The target is nicotinamide N-methyltransferase from a frog of the Hyloidea, an enzyme that transfers a methyl group to nicotinamide. The site considered here combines a helical surface with a neighboring strand and loop, and it offers both charged and nonpolar side chains.

Target sequence: MDSCLKLHYPSHEINTRMLLQDYFSQHVPYSIFKESTINMMRCCYKVFSSGLVTGDTLIDISLGPIIVHLLSVGEFFKEISILKFNDAPIKELELWKNKDPEAFDWTHTLKLFMELKGISRDGWQDAEEMLRGKVKHIVKCDFSKTNPTQPFALPRADCVTCMWGLEMISRDHEEFRATLRKISNLIRLGGHLLIYADINATYFKVGEDKYHLLNLDDDFLRKTLIDAGFAIVQYENLEREACTDRLDHEQKAFVVARKVMET

The binder is a nanobody of 119 residues, with three variable loops (CDR1, CDR2 and CDR3) on a supporting framework. Residues are numbered sequentially along each chain, not by an antibody numbering scheme.

Starting nanobody: EVQLVESGGGVVQPGGSLRLSCAASGSIEGLDRMAWYRQAPGKQRELVALINSDGSTRSADSVKGRFTISRVNAKDTVYLQMNSLRPEDTALYYCYMRNEEGFDETDYWGQGTLVTVSS

In silico complex, binder last:
């Protein structure tokens, strides 16, 4: 049964509100929330707050309409461009950016971000407004095209973040390599790529829908990054926290890579 | 200072059963995870089973259907029921507990209890 009905993103759209409720709501089991929110937020904040990665411009190419990792980005970057593979996550992000009452409620996540910074939770509204002010573009992308964001042209950024997405949109390892090379072209020489990805996974579920994930192992991810012109600055494996059959990853990886070579 | 105290290890024949238990020596506020790990001679430590505060569990494939983890939150105690034991289950078994609240995380490890499965 499970092997017969895997959907392929972006060809099959994801219910974005259900994605947020299944993985990012304060009401999900903590083992899921730790991976979706706590670990990713901590990893991102440490990288930017330590000065390991700096810059003015950032392009985010991540799963769905999430802002978890972007809370740290908004603290340290001037301009954020968000790329999505389908319209539904764009619509959800526009609700959030425009303060629509139907937008997903990020309050719990924002309060945790304030706690991470060692500050009382009182400043969370200001943090959200600062991030909204930094998001300059929310655009659709398609890596099958020569210019993935056409007709919109993005200049190369100082940093790209990919928090889940690459293994989701790649049907096989060759497509993953090709997409990674195109992402490298979005980064200036000396700029950085941050990846948060599932290792040794084959699927994830949103509601009753089961989506294909390209199986990545650590060796493949490392080699592919090097072949795409990156030097690995940090490679961190994170123990699987999730206790659910909605996911089948063995661990997650958080990777910081610097573009050292044009390819 | 909180310590984890394991008990229930020993020597058992193949096919036999053992029940490991582990209790914290004091109260640990906010325990979100309890687990058992094991380390066989010459091998890396590996997860055997874990249980979260909401009762959800995960086990290594090698022990599924044979080992059952459980916990008693009021006593800060975790158990591992080991059935149908095999020689390859021979290892030092470590109790693990985790206190995690937001971004504050503290890991507690026991000293280990030896399980030997031999005829």
């Amino acid at each position: 049964m499970d092997s017969c009905l895997k959907l392929h993103y972006p060809s099959h759209e994801i219910n974005t509100r259900m994605l947020l409720q299944d993985y990012f709501s304060q009401h999900v089991p903590y083992s899921i929330f730790k991976e979706s929110t706590i670990n990713m937020m901590r990893c991102c904040y440490k990288v930017f707050s330590s000065g390991l990665v700096t810059g003015d411009t950032l392009i985010d190419i991540s799963l769905g309409p999430i802002i978890v990792h972007l809370l740290s980005v908004g603290e340290f970057f001037k301009e954020i461009s968000i790329l999505k593979f389908n319209d539904a996550p764009i619509k959800e992000l526009e609700l959030w950016k425009n303060k629509d009452p139907e937008a997903f409620d990020w309050t719990h996540t924002l309060k945790l971000f304030m706690e991470l910074k060692g500050i009382s939770r009182d400043g969370w509204q200001d943090a959200e407004e600062m991030l909204r002010g930094k998001v300059k573009h929310i655009v659709k992308c398609d890596f099958s095209k020569t210019n993935p964001t056409q007709p919109f042209a993005l200049p190369r950024a100082d940093c790209v973040t990919c928090m889940w997405g690459l293994e989701m949109i790649s049907r096989d390892h060759e497509e993953f390599r090709a997409t990674l090379r195109k992402i490298s072209n979005l980064i200036r020489l000396g700029g950085h790529l941050l990846i948060y990805a599932d290792i040794n996974a084959t699927y994830f579920k949103v509601g009753e829908d089961k989506y294909h994930l390209l199986n990545l192992d650590d060796d493949f991810l490392r080699k592919t990054l090097i072949d795409a012109g990156f030097a690995i600055v940090q490679y961190e494996n994170l123990e699987r926290e999730a206790c659910t059959d909605r996911l089948d990853h063995e661990q997650k990886a958080f990777v910081v890579a610097r573009k050292v070579m044009e390819t | 200072e909180v310590q984890l105290v394991e008990s229930g290890g020993g020597v058992v024949q193949p096919g036999g059963s053992l029940r490991l238990s582990c209790a914290a020596s004091g109260s640990i506020e906010g325990l979100d995870r309890m687990a058992w790990y094991r380390q066989a001679p010459g091998k890396q430590r590996e997860l055997v089973a874990l249980i979260n505060s909401d009762g959800s569990t995960r086990s290594a494939d090698s022990v599924k259907g044979r080992f059952t983890i459980s916990r008693v939150n009021a006593k800060d105690t975790v158990y591992l029921q080991m059935n149908s034991l095999r020689p390859e289950d021979t290892a030092l078994y470590y109790c693990y507990m985790r206190n995690e609240e937001g971004f504050d995380e503290t890991d507690y490890w026991g000293q280990g209890t030896l399980v030997t499965v031999s005829s």

All structures and outcomes here come from a prediction model, so real binding may differ. Each mutant is made from the baseline, the best design so far, and compared with it. The first baseline is the starting nanobody, which the model cannot place on the target with confidence.

## Mutant 1: position 103

What does F103Y do, adding a hydroxyl to an aromatic ring in the binder's CDR3?

Prediction: The mutant ranks lower. Tyrosine keeps the ring but makes its tip polar. Neither version has a dependable pose, so no particular contact can be blamed.

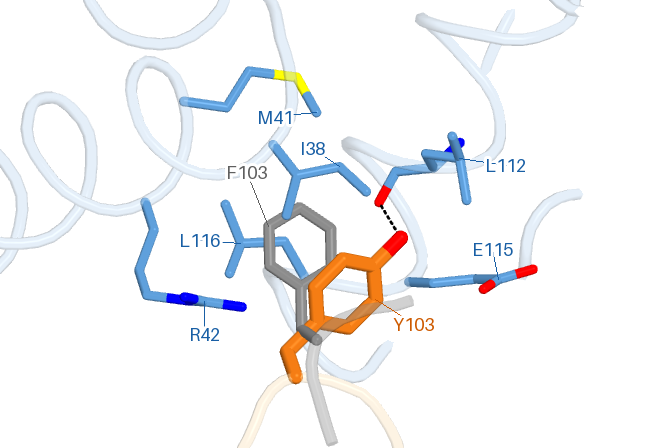
F103Y near target Met41, Arg42 and Leu116, with the old side chain gray, the new one orange and target residues blue. Only one of the repeated predictions is pictured each time, with dashes for its possible hydrogen bonds; a bond that most other predictions lack is treated as absent in the text.

## Mutant 2: position 28

Does it matter if I28L swaps one nonpolar side chain for another in CDR1?

Prediction: Predicted affinity is about the same. Leucine and isoleucine match in size and differ only in branching. The nanobody's placement stays uncertain, and the mutation is not kept.

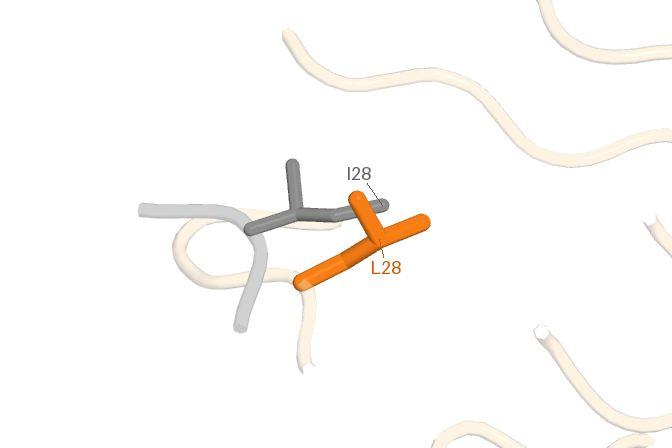
I28L, with no target residue close enough to draw.

## Mutant 3: position 58

What follows when R58Q takes a positive charge out of CDR2?

Prediction: The nanobody is less likely to bind, by the model. Glutamine can still form hydrogen bonds, but it is shorter than arginine and neutral. Without a trustworthy pose, it is unclear which difference matters.

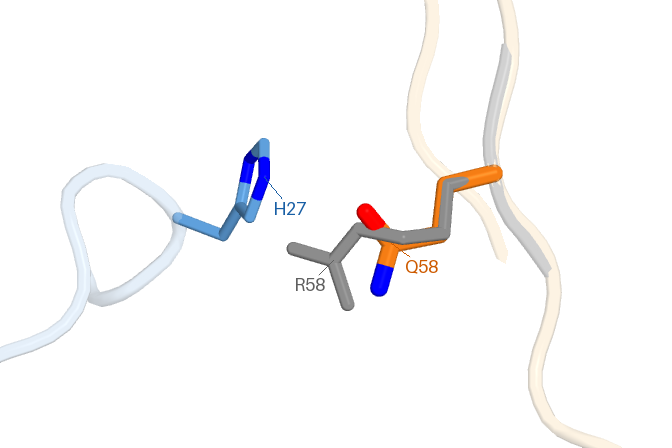
R58Q near target His27, with the old binder laid onto the new pose.

## Mutant 4: position 56

How does the design fare with S56V in CDR2?

Prediction: It is predicted to bind more weakly. A small polar side chain becomes a branched, nonpolar one that cannot form hydrogen bonds. The docking is unresolved before and after, leaving the cause open.

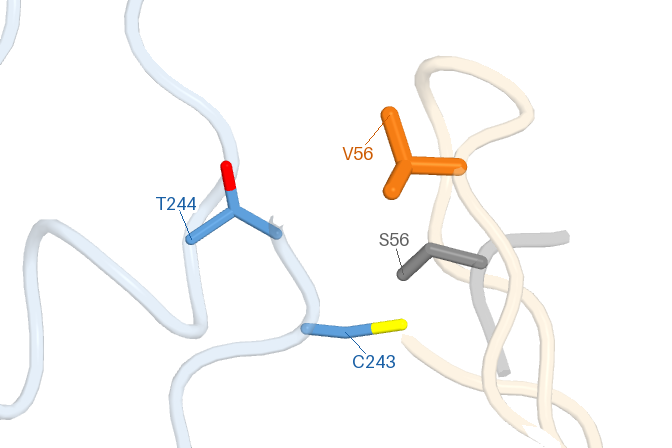
S56V near target Cys243 and Thr244.

## Mutant 5: position 103

What happens when F103G removes the CDR3 ring altogether?

Prediction: Predicted affinity falls. Glycine gives up a large nonpolar surface and loosens the backbone. Either could be costly, though there is no reliable interface to check this against.

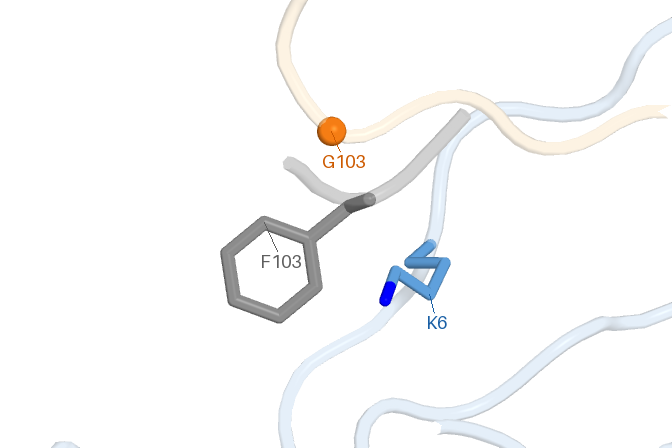
F103G near target Lys6, with the old binder laid onto the new pose.

## Mutant 6: position 104

Does D104L, which turns an acidic CDR3 residue nonpolar, make a difference?

Prediction: The ranking is essentially unchanged, and the baseline keeps Asp104. Since neither design settles on the target, this says little about what the position needs in a formed interface.

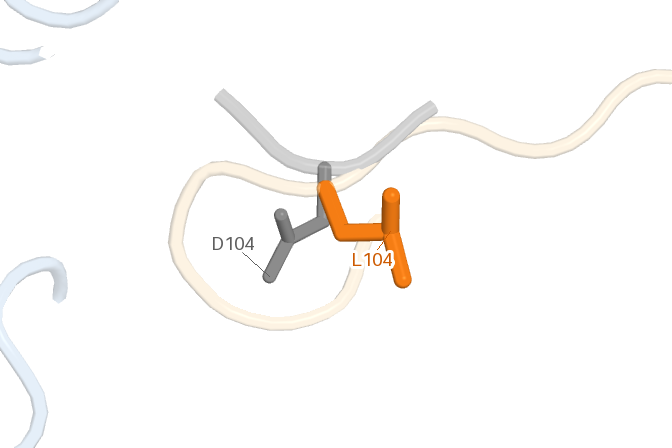
D104L, with the old binder laid onto the new pose and no target residue within drawing range.

## Mutant 7: position 54

What does the same exchange do in CDR2, as D54L?

Prediction: This mutant ranks below the baseline. Aspartate often steadies a turn through hydrogen bonds, which leucine's side chain cannot make. That is only a possible reason, as both poses are doubtful.

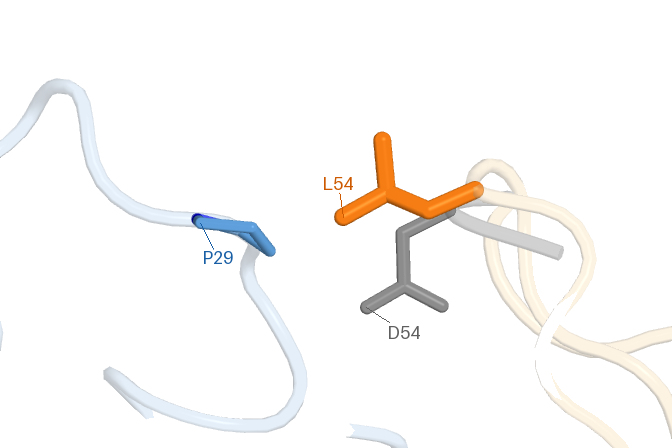
D54L near target Pro29, with the old binder laid onto the new pose.

## Mutant 8: positions 32, 57 and 100

How do D32S, T57E and E100I, one in each CDR, act together?

Prediction: Predicted affinity is lower. CDR1 and CDR3 each lose an acid while CDR2 gains one. No clear binding mode emerges, and the three effects cannot be separated.

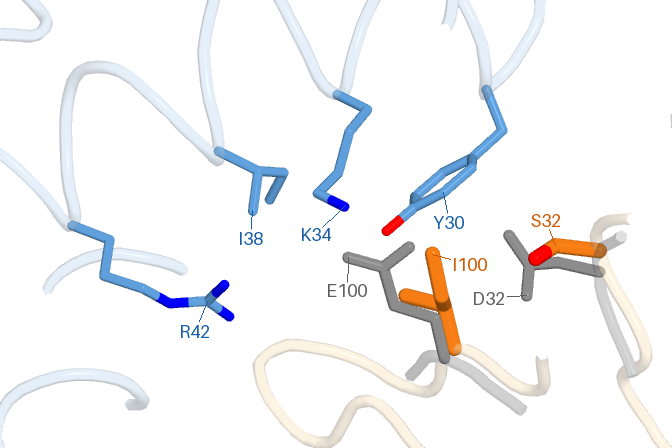
E100I and D32S near target Tyr30, Lys34, Ile38 and Arg42.

## Mutant 9: positions 32, 56 and 98

What comes of combining D32E, S56R and R98G?

Prediction: By the model, binding becomes less likely. The CDR1 acid lengthens, CDR2 gains an arginine and CDR3 loses one. Net charge is unchanged, so its distribution or the loop shapes may matter, but the placement is too uncertain to say.

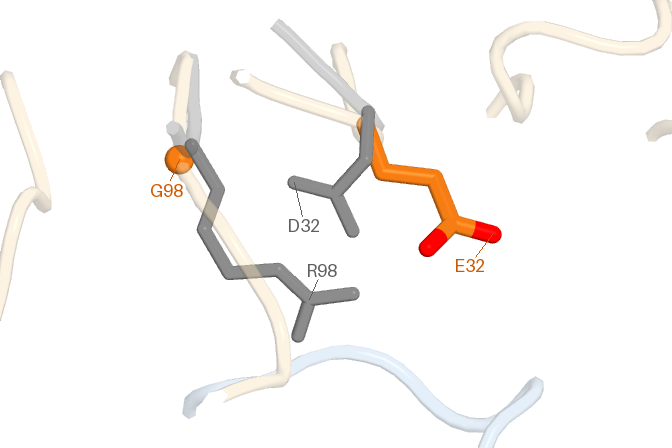
R98G and D32E, with the old binder laid onto the new pose and no target residue near enough to show.

## Mutant 10: positions 103 and 105

How does CDR3 respond to F103S together with E105Q?

Prediction: Weaker binding is predicted, again without a credible pose. The loop loses both a ring and a charge. Every replacement of Phe103 so far has ranked lower, which suggests the ring's loss contributes, although this pair does not isolate it.

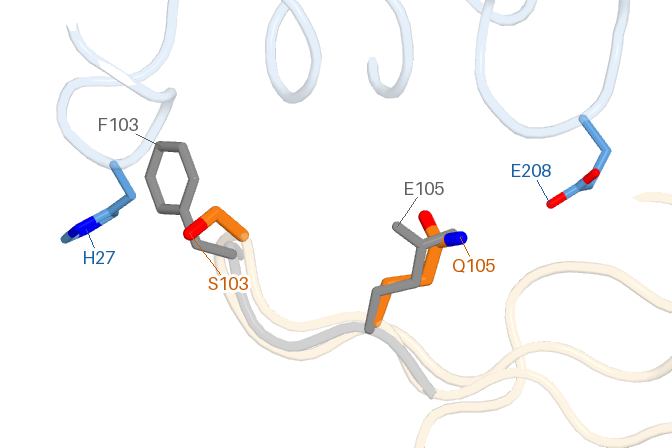
F103S and E105Q near target His27 and Glu208, with the old binder laid onto the new pose.

## Mutant 11: positions 32 and 54

What if D32N and D54S replace acids in CDR1 and CDR2 with neutral polar residues?

Prediction: The pair ranks lower. Both side chains can still form hydrogen bonds, but neither can make a salt bridge. The model offers no firm contacts to explain the drop.

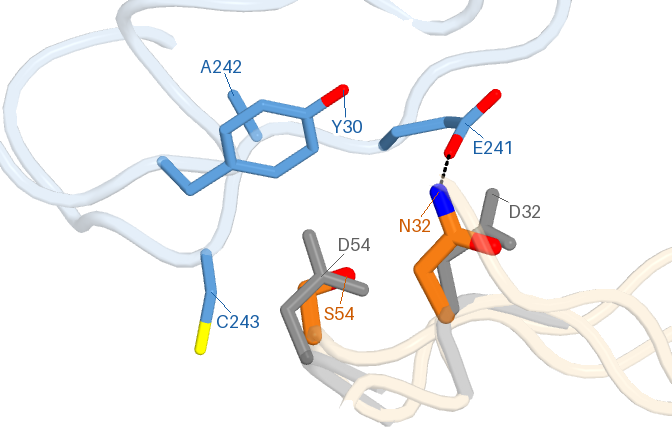
D54S and D32N near target Tyr30, Glu241 and Cys243, with the old binder laid onto the new pose.

## Mutant 12: position 56

What is the effect of S56D, which adds an acid to CDR2?

Prediction: The mutant is more likely to bind, by the model, and becomes the baseline. The nanobody now takes a defined pose, with its Asp56 resting against target Cys243. Elsewhere, binder Asp54 and Glu100 form hydrogen bonds with target Tyr30, and binder Arg33 reaches the target's acidic strand and loop.

The small Cys243 contact hardly explains so much order. Because valine ranks lower here and aspartate higher, a short acidic side chain may favor a useful CDR2 shape.

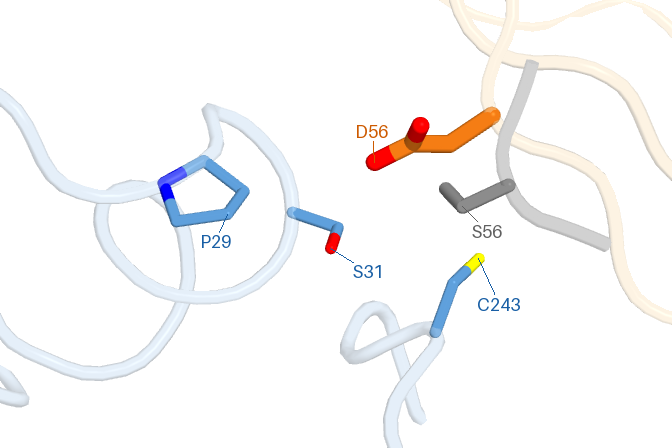
S56D near target Pro29, Ser31 and Cys243.

## Mutant 13: positions 54, 99 and 105

What do D54E in CDR2, and N99T and E105Q in CDR3, do to the new baseline?

Prediction: Predicted affinity rises, and all three are carried forward. Binder Asp54 both lies against target Tyr30 and accepts a hydrogen bond from its backbone; the longer Glu54 keeps only the packing. Binder Gln105 still lies along target Arg42 but gives up glutamate's salt bridges to Lys34 and Arg42. Position 99 has no lasting target contact as either residue.

Beyond the mutated positions, binder Glu100 loses its hydrogen bond to Tyr30, while framework Tyr37 gains packing against target Glu239. The nanobody may be shifting toward a better overall fit, but the contacts do not show why this outweighs the losses, and no single mutation can take the credit.

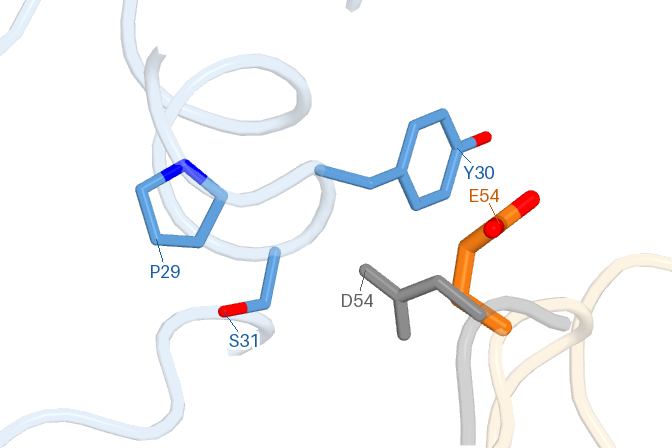
D54E near target Pro29, Tyr30 and Ser31.

## Mutant 14: positions 33 and 107

What results from R33L in CDR1 combined with D107K in CDR3?

Prediction: The mutant is predicted to bind far more tightly and becomes the baseline. Binder Arg33 makes salt bridges to target Glu239 and Glu241 and a hydrogen bond to the Arg240 backbone. Leu33 trades all of these for packing against Glu241. Binder Asp107 has no persistent target contact, and Lys107 only grazes target Glu236.

Two more contacts appear: framework Leu47 meets target Glu239, and binder Phe103 forms a backbone-to-backbone hydrogen bond with target Leu116. Exposed salt bridges can be worth little once water is displaced, and the shorter leucine may let the surfaces sit closer. Lys107 may also suit the acidic strand better than aspartate does. Neither mutation is tested alone, so the gain belongs to the pair.

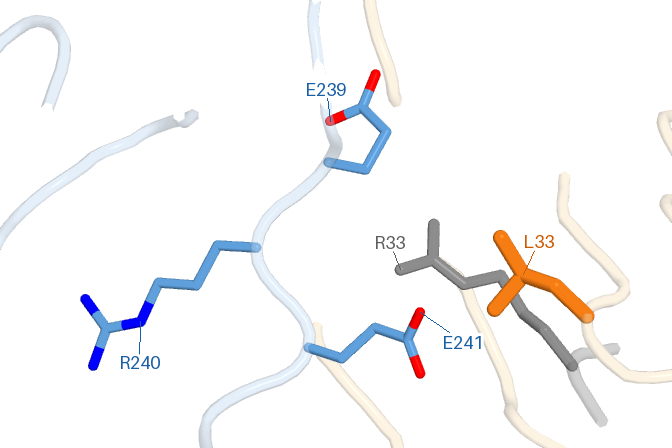
R33L near target Glu239, Arg240 and Glu241.

## Mutant 15: position 102

What happens when G102Y puts a large ring into CDR3?

Prediction: Predicted affinity is lower, so the mutation is dropped. Binder Gly102 just brushes target Leu116, whereas Tyr102 presses against Leu116 and Gly118. The added contact does not explain the loss. Glycine may allow a backbone shape that seats neighboring Phe103, and tyrosine could strain it.

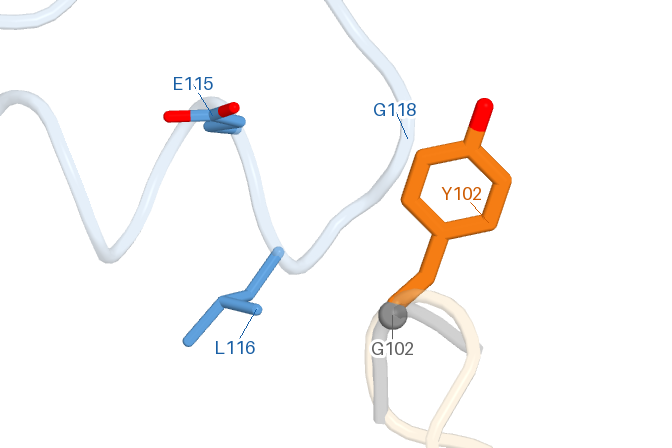
G102Y near target Glu115, Leu116 and Gly118.

## The resulting design

The best design is mutant 14, carrying R33L, D54E, S56D, N99T, E105Q and D107K. It ranks far above the start, and its predicted interface is confident.

Final nanobody: EVQLVESGGGVVQPGGSLRLSCAASGSIEGLDLMAWYRQAPGKQRELVALINSEGDTRSADSVKGRFTISRVNAKDTVYLQMNSLRPEDTALYYCYMRTEEGFDQTKYWGQGTLVTVSS

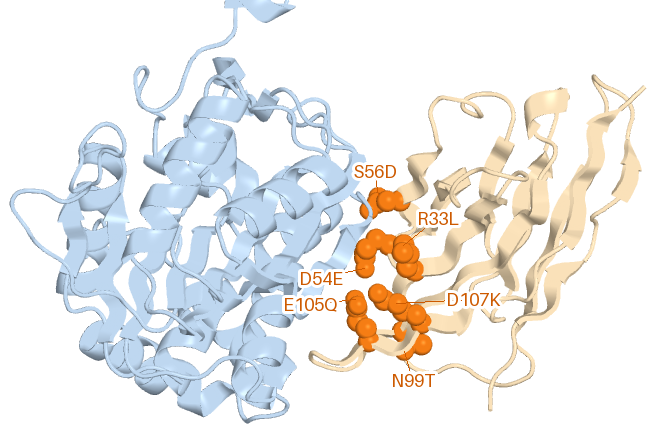
The whole final complex, with the target pale blue, the binder pale orange and the side chains that differ from the start as orange spheres.

## What this target wants

On the helices, the predictions favor a nonpolar aromatic anchor. Binder Phe103 nestles among target Met41, Arg42, Tyr45, Phe113, Leu116 and Lys117, with a flexible glycine beside it at 102. Acids answer the surrounding positive charges: binder Asp32 pairs with target Lys34, Glu100 with Lys34 and Arg42, and Asp104 with Lys46. Neutral Gln105 suffices for a hydrogen bond to Arg42, and binder Glu54 lies against target Tyr30.

At the strand and loop, the model favors leucine packing mixed with polar partners. Target Glu239 meets binder Leu47 and forms a hydrogen bond with Tyr37. Target Glu241 is flanked by binder Leu33 and Leu50, with a hydrogen bond from Asn52 and a salt bridge from Arg98. Binder Arg58 bonds to the backbone of target Arg240 despite their like charges. Aspartate is preferred at binder position 56, although it is not among the final interface contacts.

The predictions argue against replacing Phe103, putting a bulky ring at 102, exchanging Arg58 for glutamine, or making 54 or 56 nonpolar, though all but the result at 102 come from designs with uncertain poses. They also caution against preserving every salt bridge, since two of the three improvements give some up.